# A nanobody on the strands of a ribonuclease 3 domain

Exposed beta strands pose an awkward chemical problem, because they mix greasy side chains, charged ones and backbone groups within a small area. A binder has to cover the nonpolar patches without leaving buried polar atoms short of partners. The strands here belonged to the double-stranded RNA-binding (DRBM) domain of ribonuclease 3 from Chlamydia trachomatis serovar A, and the binder was a 126-residue nanobody.

Target sequence: NPKNRLQQFTQQTLKVLPSYKALPWKSEDGSPGYHVQVFVNGDLWGEGFAGSKKEAEKLAAKQALSTHDN

Starting nanobody: QVQLVESGGGLVQAGGSLRLSCAASGRTFSIKGMGWFRQAQGKEREFVATIKLSDGKTYYTNSVKGRFTISRDDATNTVYLQMNSLKPEDTAIYYCAAMQSPYFYYPESEEYYNYWGQGTQVTVSS

Computed backbone of the complex, before any changes:
């Protein structure tokens, strides 16, 4: 679960928890969905776009784990 | 982590011009867009203009198109709002704002902006 893995990583390395922000989003065909951003110490670490909030959060956490240069 | 400082506000007669400046400092490498919002007394804060820092693309609310120009100085991490043909309806507190996301789907949505200045008053008299 990428959300759990991100939390473990940030707690171990930075002693902080990730913070998630969900924003409404429409895909190119107009279908409603979610744009989720994950922040660590106020820095944007990852973003995800999906039809559900939970899926967008997973995608944001996955991106944050693959990109850890903040 | 990022500080935004506005300047250039003031009192000006209708038809006049004013140039606002916003200087960014701190972790400025994390900023992908910078722009301006305004709030008139008793109203919701509204989008004015934004510039995407990677390519200079600009976005404006309709009521200011043709009158206001947003620009940037990459050497000093400063953006400017040149306001021409000012109207009393332009009277507001103008806030500089910055976003970290490279995705510019909704540059007019203030929820995308992570850093905000304290605002500068612009008053346009008749």
């Amino acid at each position: 679960n990428p959300k759990n893995r991100l939390q473990q990583f940030t707690q171990q390395t930075l002693k902080v928890l990730p913070s998630y922000k969900a924003l409404p989003w429409k895909s190119e065909d107009g279908s409603p969905g979610y744009h989720v951003q994950v922040f660590v110490n106020g820095d944007l670490w990852g973003e995800g776009f999906a039809g559900s909030k939970k899926e967008a959060e997973k995608l944001a956490a996955k991106q944050a784990l693959s990109t850890h240069d903040n | 982590q990022v500080q935004l400082v506005e300047s250039g506000g003031g009192l000006v007669q209708a038809g006049g011009s004013l140039r606002l400046s916003c200087a960014a400092s701190g972790r400025t490498f994390s900023i992908k867009g910078m722009g301006w919002f305004r709030q008139a007394q008793g109203k919701e804060r509204e989008f004015v203009a934004t510039i995407k820092l990677s390519d200079g693309k600009t976005y404006y609310t309709n009521s200011v198109k043709g009158r206001f120009t947003i620009s940037r100085d990459d050497a000093t991490n400063t953006v400017y709002l040149q306001m021409n043909s000012l109207k009393p309806e332009d009277t507001a507190i103008y806030y500089c704002a910055a976003m970290q996301s490279p995705y510019f789907y909704y540059p007019e949505s203030e929820e995308y902006y992570n850093y905000w200045g304290q605002g500068t008053q612009v008053t346009v008299s008749s």

Structures and outcomes alike were computed rather than measured, with each effect drawn from a comparison of predicted interfaces. Residues are numbered sequentially along each chain, not by an antibody scheme.

The starting design met the target mostly through its CDR3 loop, which lay across Leu23, Trp25, Phe39, Leu44 and Phe49 and their polar neighbours. From outside that loop, the binder's Arg27 in CDR1 formed a salt bridge with the target's Asp43, and its Gln1 hydrogen-bonded to the backbone of the target's Asn41. Each design was built on the current lead, initially this starting sequence, and compared with it.

## Around the target's Gly42 and Asp43

The first design swapped the binder's glutamine 100 to arginine, and predicted binding was greatly reduced. Gln100 had hydrogen-bonded to the backbone of the target's Gly42 and Leu44 while resting against Asp43 and Leu44. Arginine might seem a natural partner for the aspartate, but the variant could not be placed with confidence. A glutamine amide can both donate and accept hydrogen bonds, whereas the longer arginine side chain only donates, so it probably could not reproduce that fit.

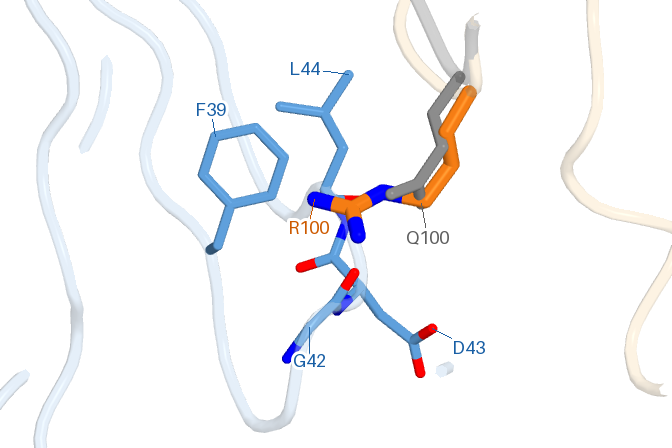
Glutamine 100 to arginine, laid onto the earlier pose near the target's Phe39, Gly42, Asp43 and Leu44, with the old side chain gray, the new one orange and target residues blue. Dashes in these pictures mark polar contacts in a single prediction; only those that persist from model to model count as bonds in the text.

Changing tyrosine 115 to arginine, also in CDR3, gave what was expected to be a weaker binder. The tyrosine had only grazed the target's Gly42 and Asp43, and no reliable pose emerged for the arginine. So slight a contact hardly explained the loss, though the ring may have helped support the base of the loop.

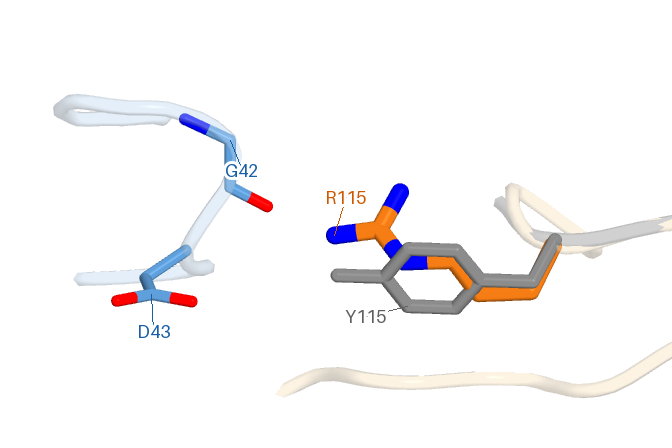
Tyrosine 115 to arginine, laid onto the earlier pose beside the target's Gly42 and Asp43.

## The target's Phe49 and Phe39 patches

With the binder's tyrosine 103 changed to histidine, predicted binding was essentially unchanged. Tyr103 had lain against the target's Glu47 and Phe49, and the smaller histidine kept only Phe49. A flat ring against that phenylalanine was apparently enough. The swap brought no advantage and was not kept.

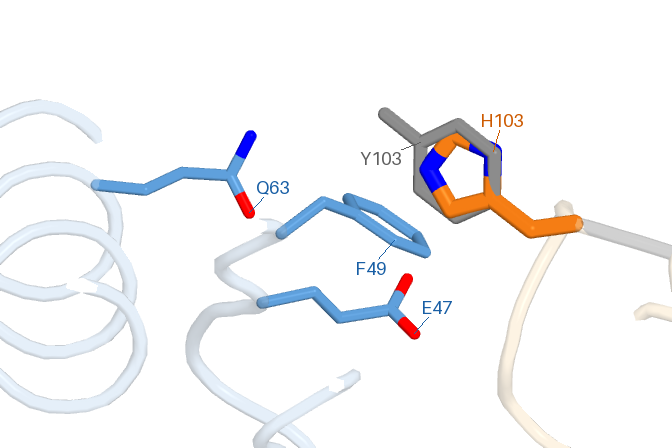
Tyrosine 103 to histidine, with the target's Glu47, Phe49 and Gln63.

The next design paired glutamate 108 to aspartate with asparagine 114 to aspartate, and its predicted affinity was lower. The binder's Glu108 had made no lasting contact, while Asn114 had rested on the target's Phe39. A negative charge is a poor partner for an aromatic face, which makes position 114 a plausible cause. However, the new pose was uncertain, and neither swap was tested alone.

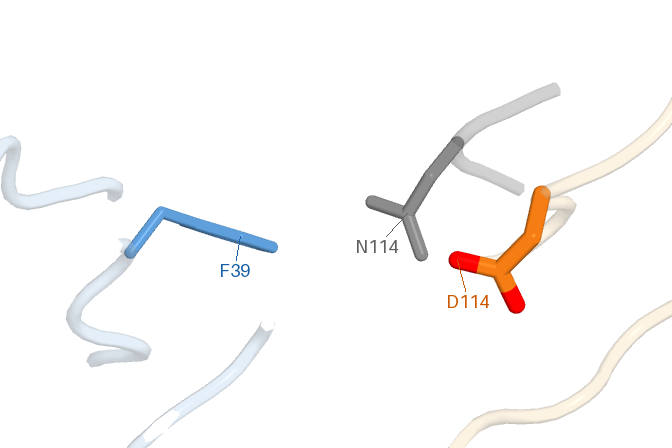
Asparagine 114 to aspartate, next to the target's Phe39.

Swapping tyrosine 103 to tryptophan reduced predicted binding. The tyrosine's packing on the target's Glu47 and Phe49 gave way to a complex that could not be modelled confidently. Since histidine had been tolerated, the double ring may simply have been too bulky for this spot.

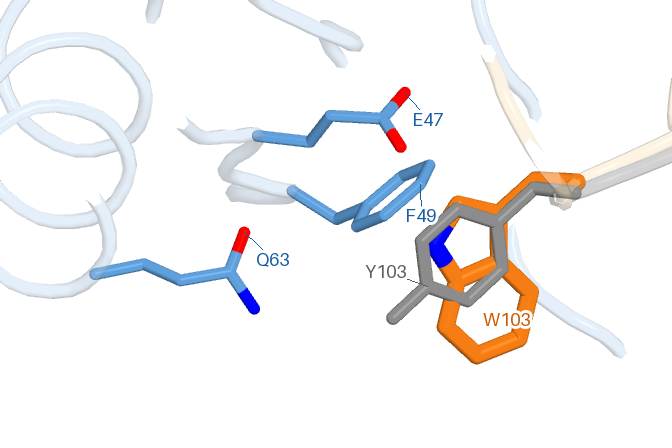
Tyrosine 103 to tryptophan, with the target's Glu47, Phe49 and Gln63.

## The two flanks, at the target's Trp25 and Phe39

Tyrosine 105 to histidine, together with tyrosine 106 to phenylalanine, left predicted affinity about where it was. The binder's Tyr105 had packed against the target's Trp25 and Phe49, whereas histidine just brushed Trp25. At position 106, faint contacts with the target's Pro24, Trp25 and Lys26 dwindled to Trp25 alone. This flank seemed to tolerate looser packing in the starting design, and neither swap was retained.

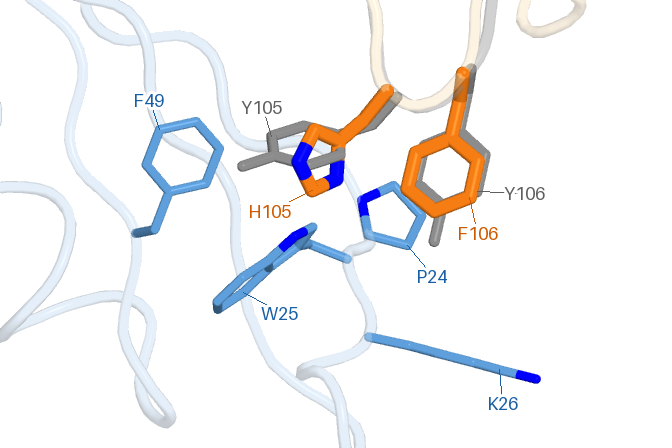
Tyrosine 105 to histidine and tyrosine 106 to phenylalanine, near the target's Pro24, Trp25, Lys26 and Phe49.

A design combining asparagine 114 to alanine with tyrosine 115 to tryptophan was expected to bind more weakly. The original pair had covered the target's Phe39 and skimmed Gly42 and Asp43, but the new pair had no dependable pose. Alanine offers little surface to a phenylalanine, and tryptophan may have fitted poorly at the loop's base. Either or both could have been responsible.

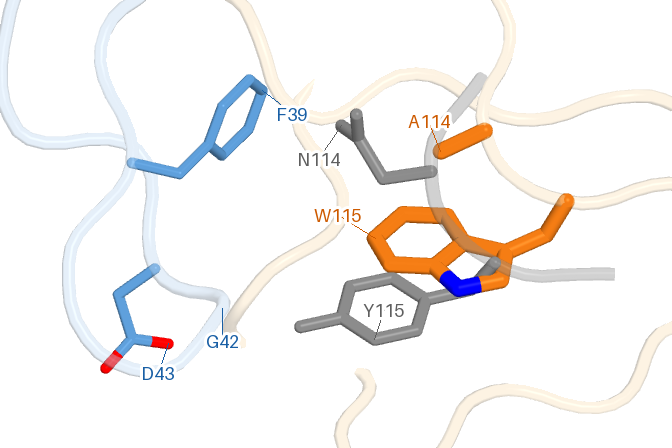
Asparagine 114 to alanine and tyrosine 115 to tryptophan, with the target's Phe39, Gly42 and Asp43.

Changing tyrosine 106 to leucine made no appreciable difference to predicted binding. Leucine gave up the tyrosine's light contacts with the target's Pro24, Trp25 and Lys26. Meanwhile, the binder's Tyr105 left the target's Phe49 and gained a hydrogen bond to the backbone of Lys26, so gains and losses may have cancelled. The starting design remained the current lead.

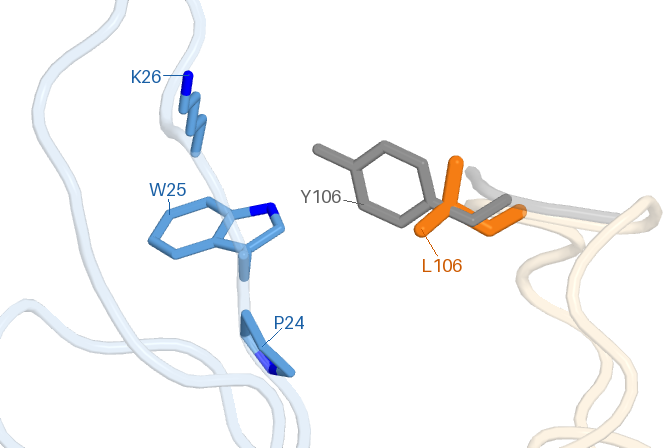
Tyrosine 106 to leucine, beside the target's Pro24, Trp25 and Lys26.

## Across the strands, from the target's Glu47 to Pro24

When the binder's serine 101 was changed to glycine, predicted affinity was much lower. The serine had hydrogen-bonded to the target's Glu47, and a hydroxyl is a compact donor well suited to a carboxylate. Glycine removed that group and could also have loosened the loop. With no trustworthy pose for the variant, the two effects could not be separated.

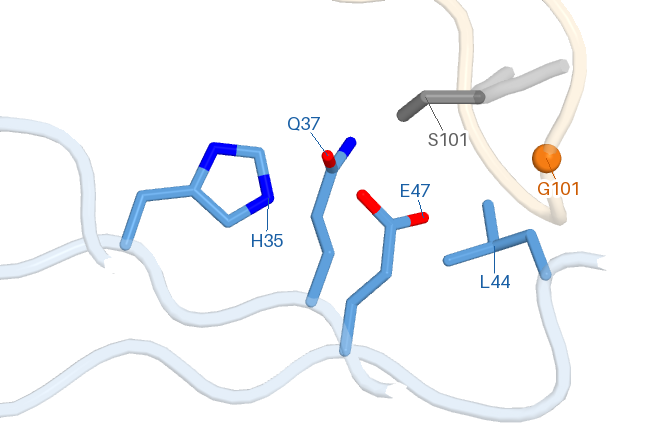
Serine 101 to glycine, laid onto the earlier pose among the target's His35, Gln37, Leu44 and Glu47.

Tyrosine 112 to arginine, made alongside asparagine 114 to glutamine, greatly improved predicted binding. The binder's Tyr112 had packed on the target's Leu23 and His35 and hydrogen-bonded to His35. Arginine lost the packing on His35 but kept the other two contacts, and it added a hydrogen bond to the backbone of Pro24. Its hydrocarbon stem can lie against a leucine while its tip serves more than one acceptor.

At position 114, glutamine rested on the target's Phe39 as asparagine had, offering the same neutral amide on a longer stem. The added hydrogen bond was an attractive explanation, but this design could not divide the credit. Both swaps were carried forward in the new current lead.

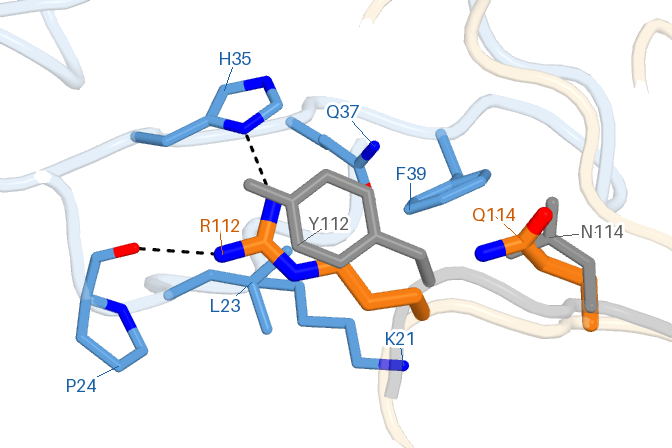
Tyrosine 112 to arginine and asparagine 114 to glutamine, with the target's Lys21, Leu23, Pro24, His35, Gln37 and Phe39.

On this background, tyrosine 106 to phenylalanine was expected to give a far weaker binder. The tyrosine had made only glancing contact with the target's Pro24, Trp25 and Lys26, yet without its hydroxyl the pose became uncertain. The contacts did not account for this. The same swap had been tolerated alongside His105 in the starting design, as had leucine, so the position's needs may have depended on the rest of the loop.

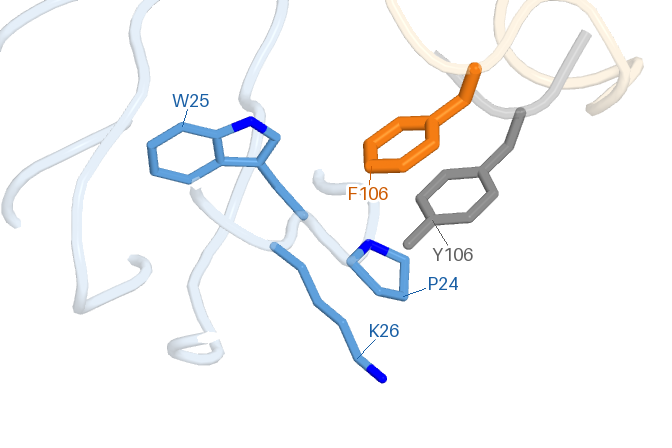
Tyrosine 106 to phenylalanine, beside the target's Pro24, Trp25 and Lys26.

Swapping serine 101 to alanine sharply reduced predicted binding. Alanine could not make the serine's hydrogen bond to the target's Glu47, and again no confident placement was found. Because alanine lacks glycine's extra flexibility, the two results together pointed to the missing hydroxyl as the likelier cause.

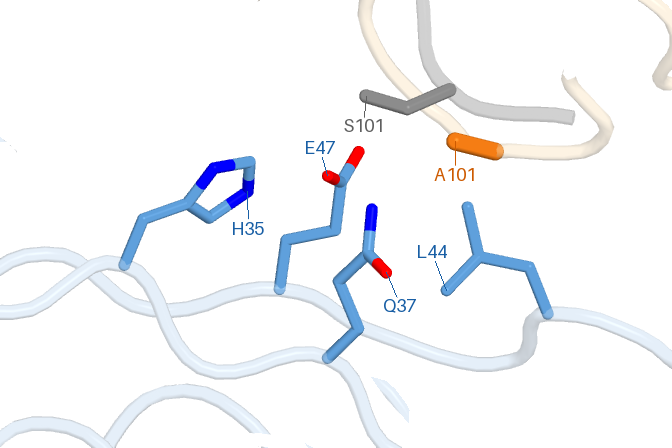
Serine 101 to alanine, laid onto the earlier pose among the target's His35, Gln37, Leu44 and Glu47.

## The margins of the interface

Changing the binder's methionine 99 to lysine, near the start of CDR3, raised predicted affinity. Neither side chain made steady contact with the target, but the binder's Tyr106 now packed against the target's Pro24. The effect was presumably indirect, perhaps through loop shape or a better charge match with the acidic part of the site. Lys99 joined the current lead.

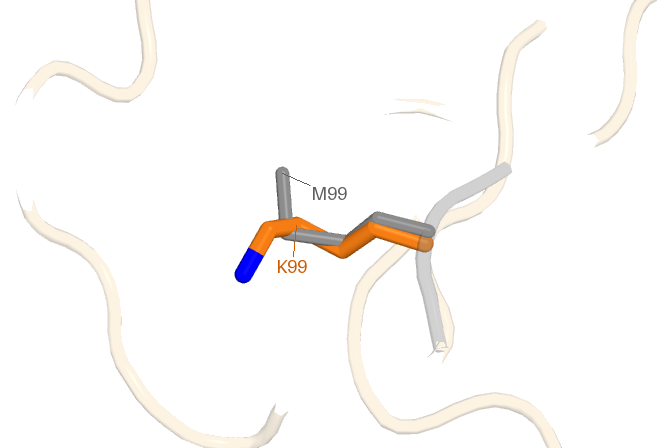
Methionine 99 to lysine, with no target residue close enough to be drawn.

Serine 30 to isoleucine in CDR1, combined with proline 102 to lysine in CDR3, was expected to make a stronger binder. Ile30 lightly touched the target's Asp43, where serine had made no regular contact. Lys102 only skimmed the target's Glu47, as proline had. Attraction between lysine and glutamate may have helped, but no salt bridge appeared, and these faint contacts did not show which swap mattered. Both were kept.

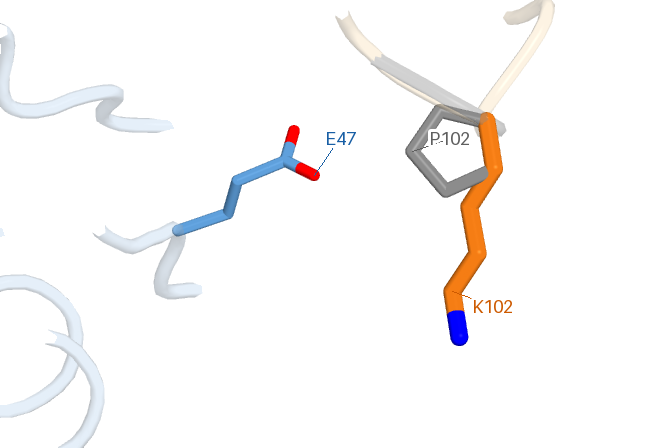
Proline 102 to lysine, near the target's Glu47.

## Contacts at the target's Asp43, His35 and Phe49

The next design changed arginine 27 to methionine and arginine 112 back to tyrosine, and predicted affinity was far lower. The binder's Met27 merely brushed the target's Asp43, where there had been a salt bridge. Tyr112 regained packing on the target's His35 but lost the hydrogen bond to the Pro24 backbone. The binder's Tyr106 also came away from Pro24, while its Gln1 recovered the starting design's bond to the target's Asn41 backbone. Losing two polar contacts could explain the drop, although neither arginine's share was isolated.

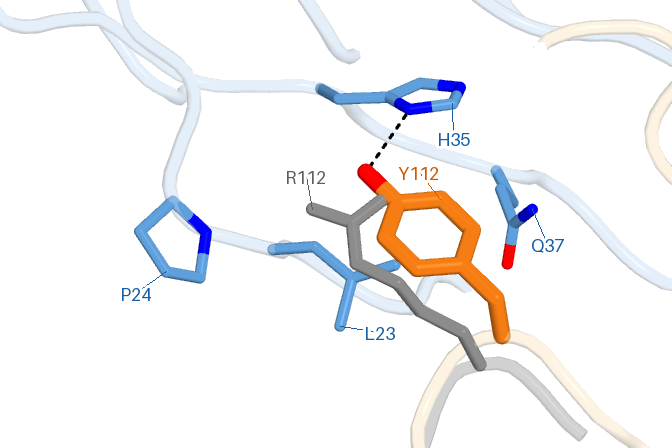
Arginine 112 to tyrosine, with the target's Leu23, Pro24, His35 and Gln37.

With tyrosine 103 swapped to arginine, predicted binding was much reduced. Arginine still lay on the target's Phe49, but it lost the packing on Glu47 and formed no salt bridge there. Histidine had given up the same contact without penalty in the starting design, so that loss alone was a poor explanation. Taken with the tryptophan result, this suggested a preference for a single aromatic ring over a bulkier or long, charged side chain.

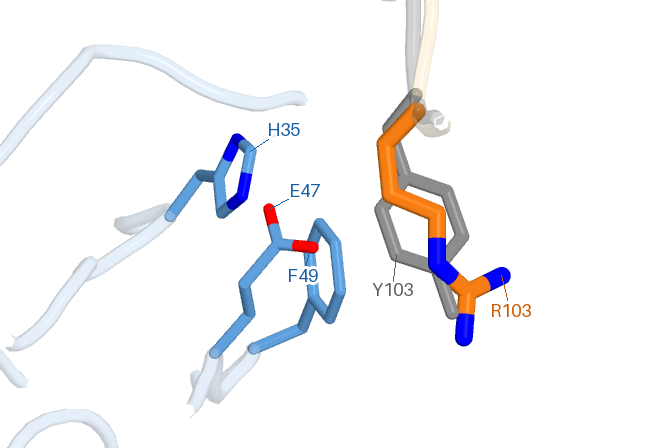
Tyrosine 103 to arginine, with the target's His35, Glu47 and Phe49.

## The whole interface

The best design overall carried five swaps: serine 30 to isoleucine, methionine 99 to lysine, proline 102 to lysine, tyrosine 112 to arginine and asparagine 114 to glutamine. Its interface was modelled with confidence, and its predicted affinity was far higher than that of the starting nanobody.

Final nanobody: QVQLVESGGGLVQAGGSLRLSCAASGRTFIIKGMGWFRQAQGKEREFVATIKLSDGKTYYTNSVKGRFTISRDDATNTVYLQMNSLKPEDTAIYYCAAKQSKYFYYPESEERYQYWGQGTQVTVSS

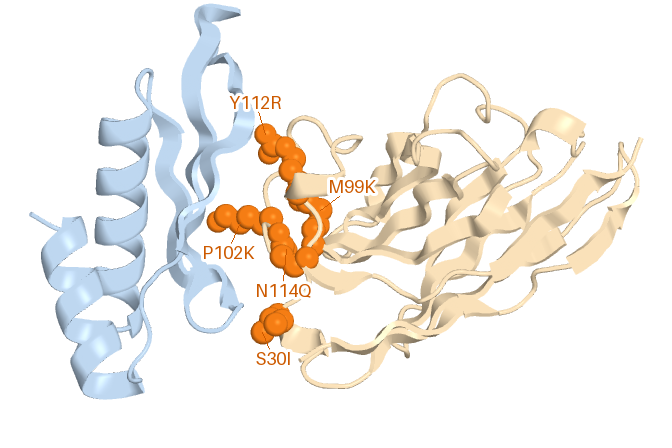
The whole final complex, with the target pale blue, the binder pale orange and the side chains that differ from the start as orange spheres.

The predictions favored a binder with well-fitted polar groups at the centre: glutamine at position 100 for the backbone of the target's Gly42 and Leu44, and serine at 101 for its Glu47. They also favored, as a pair, arginine at 27 for the target's Asp43 and arginine at 112 for its Leu23, Pro24 and His35. The binder's Glu111, never varied, held the target's Lys21 through a backbone hydrogen bond and packed on Leu23.

The target's aromatic patches were suited by a single ring at binder position 103 against Phe49, tyrosine at 105 against Trp25 and Phe49, and a neutral amide at 114 against Phe39. Once Arg112 and Gln114 were present, tyrosine was preferred to phenylalanine at 106. At the margins, the predictions favored lysine at 99 and the combination of Ile30 with Lys102.

The predictions argued against removing the hydroxyl at 101, putting tryptophan at 103, or placing arginine at 100, 103 or 115. Aspartate or alanine at 114 and tryptophan at 115 were also suspect, though seen only in paired swaps. A nearby acid on the target was not, by itself, a reason to choose arginine.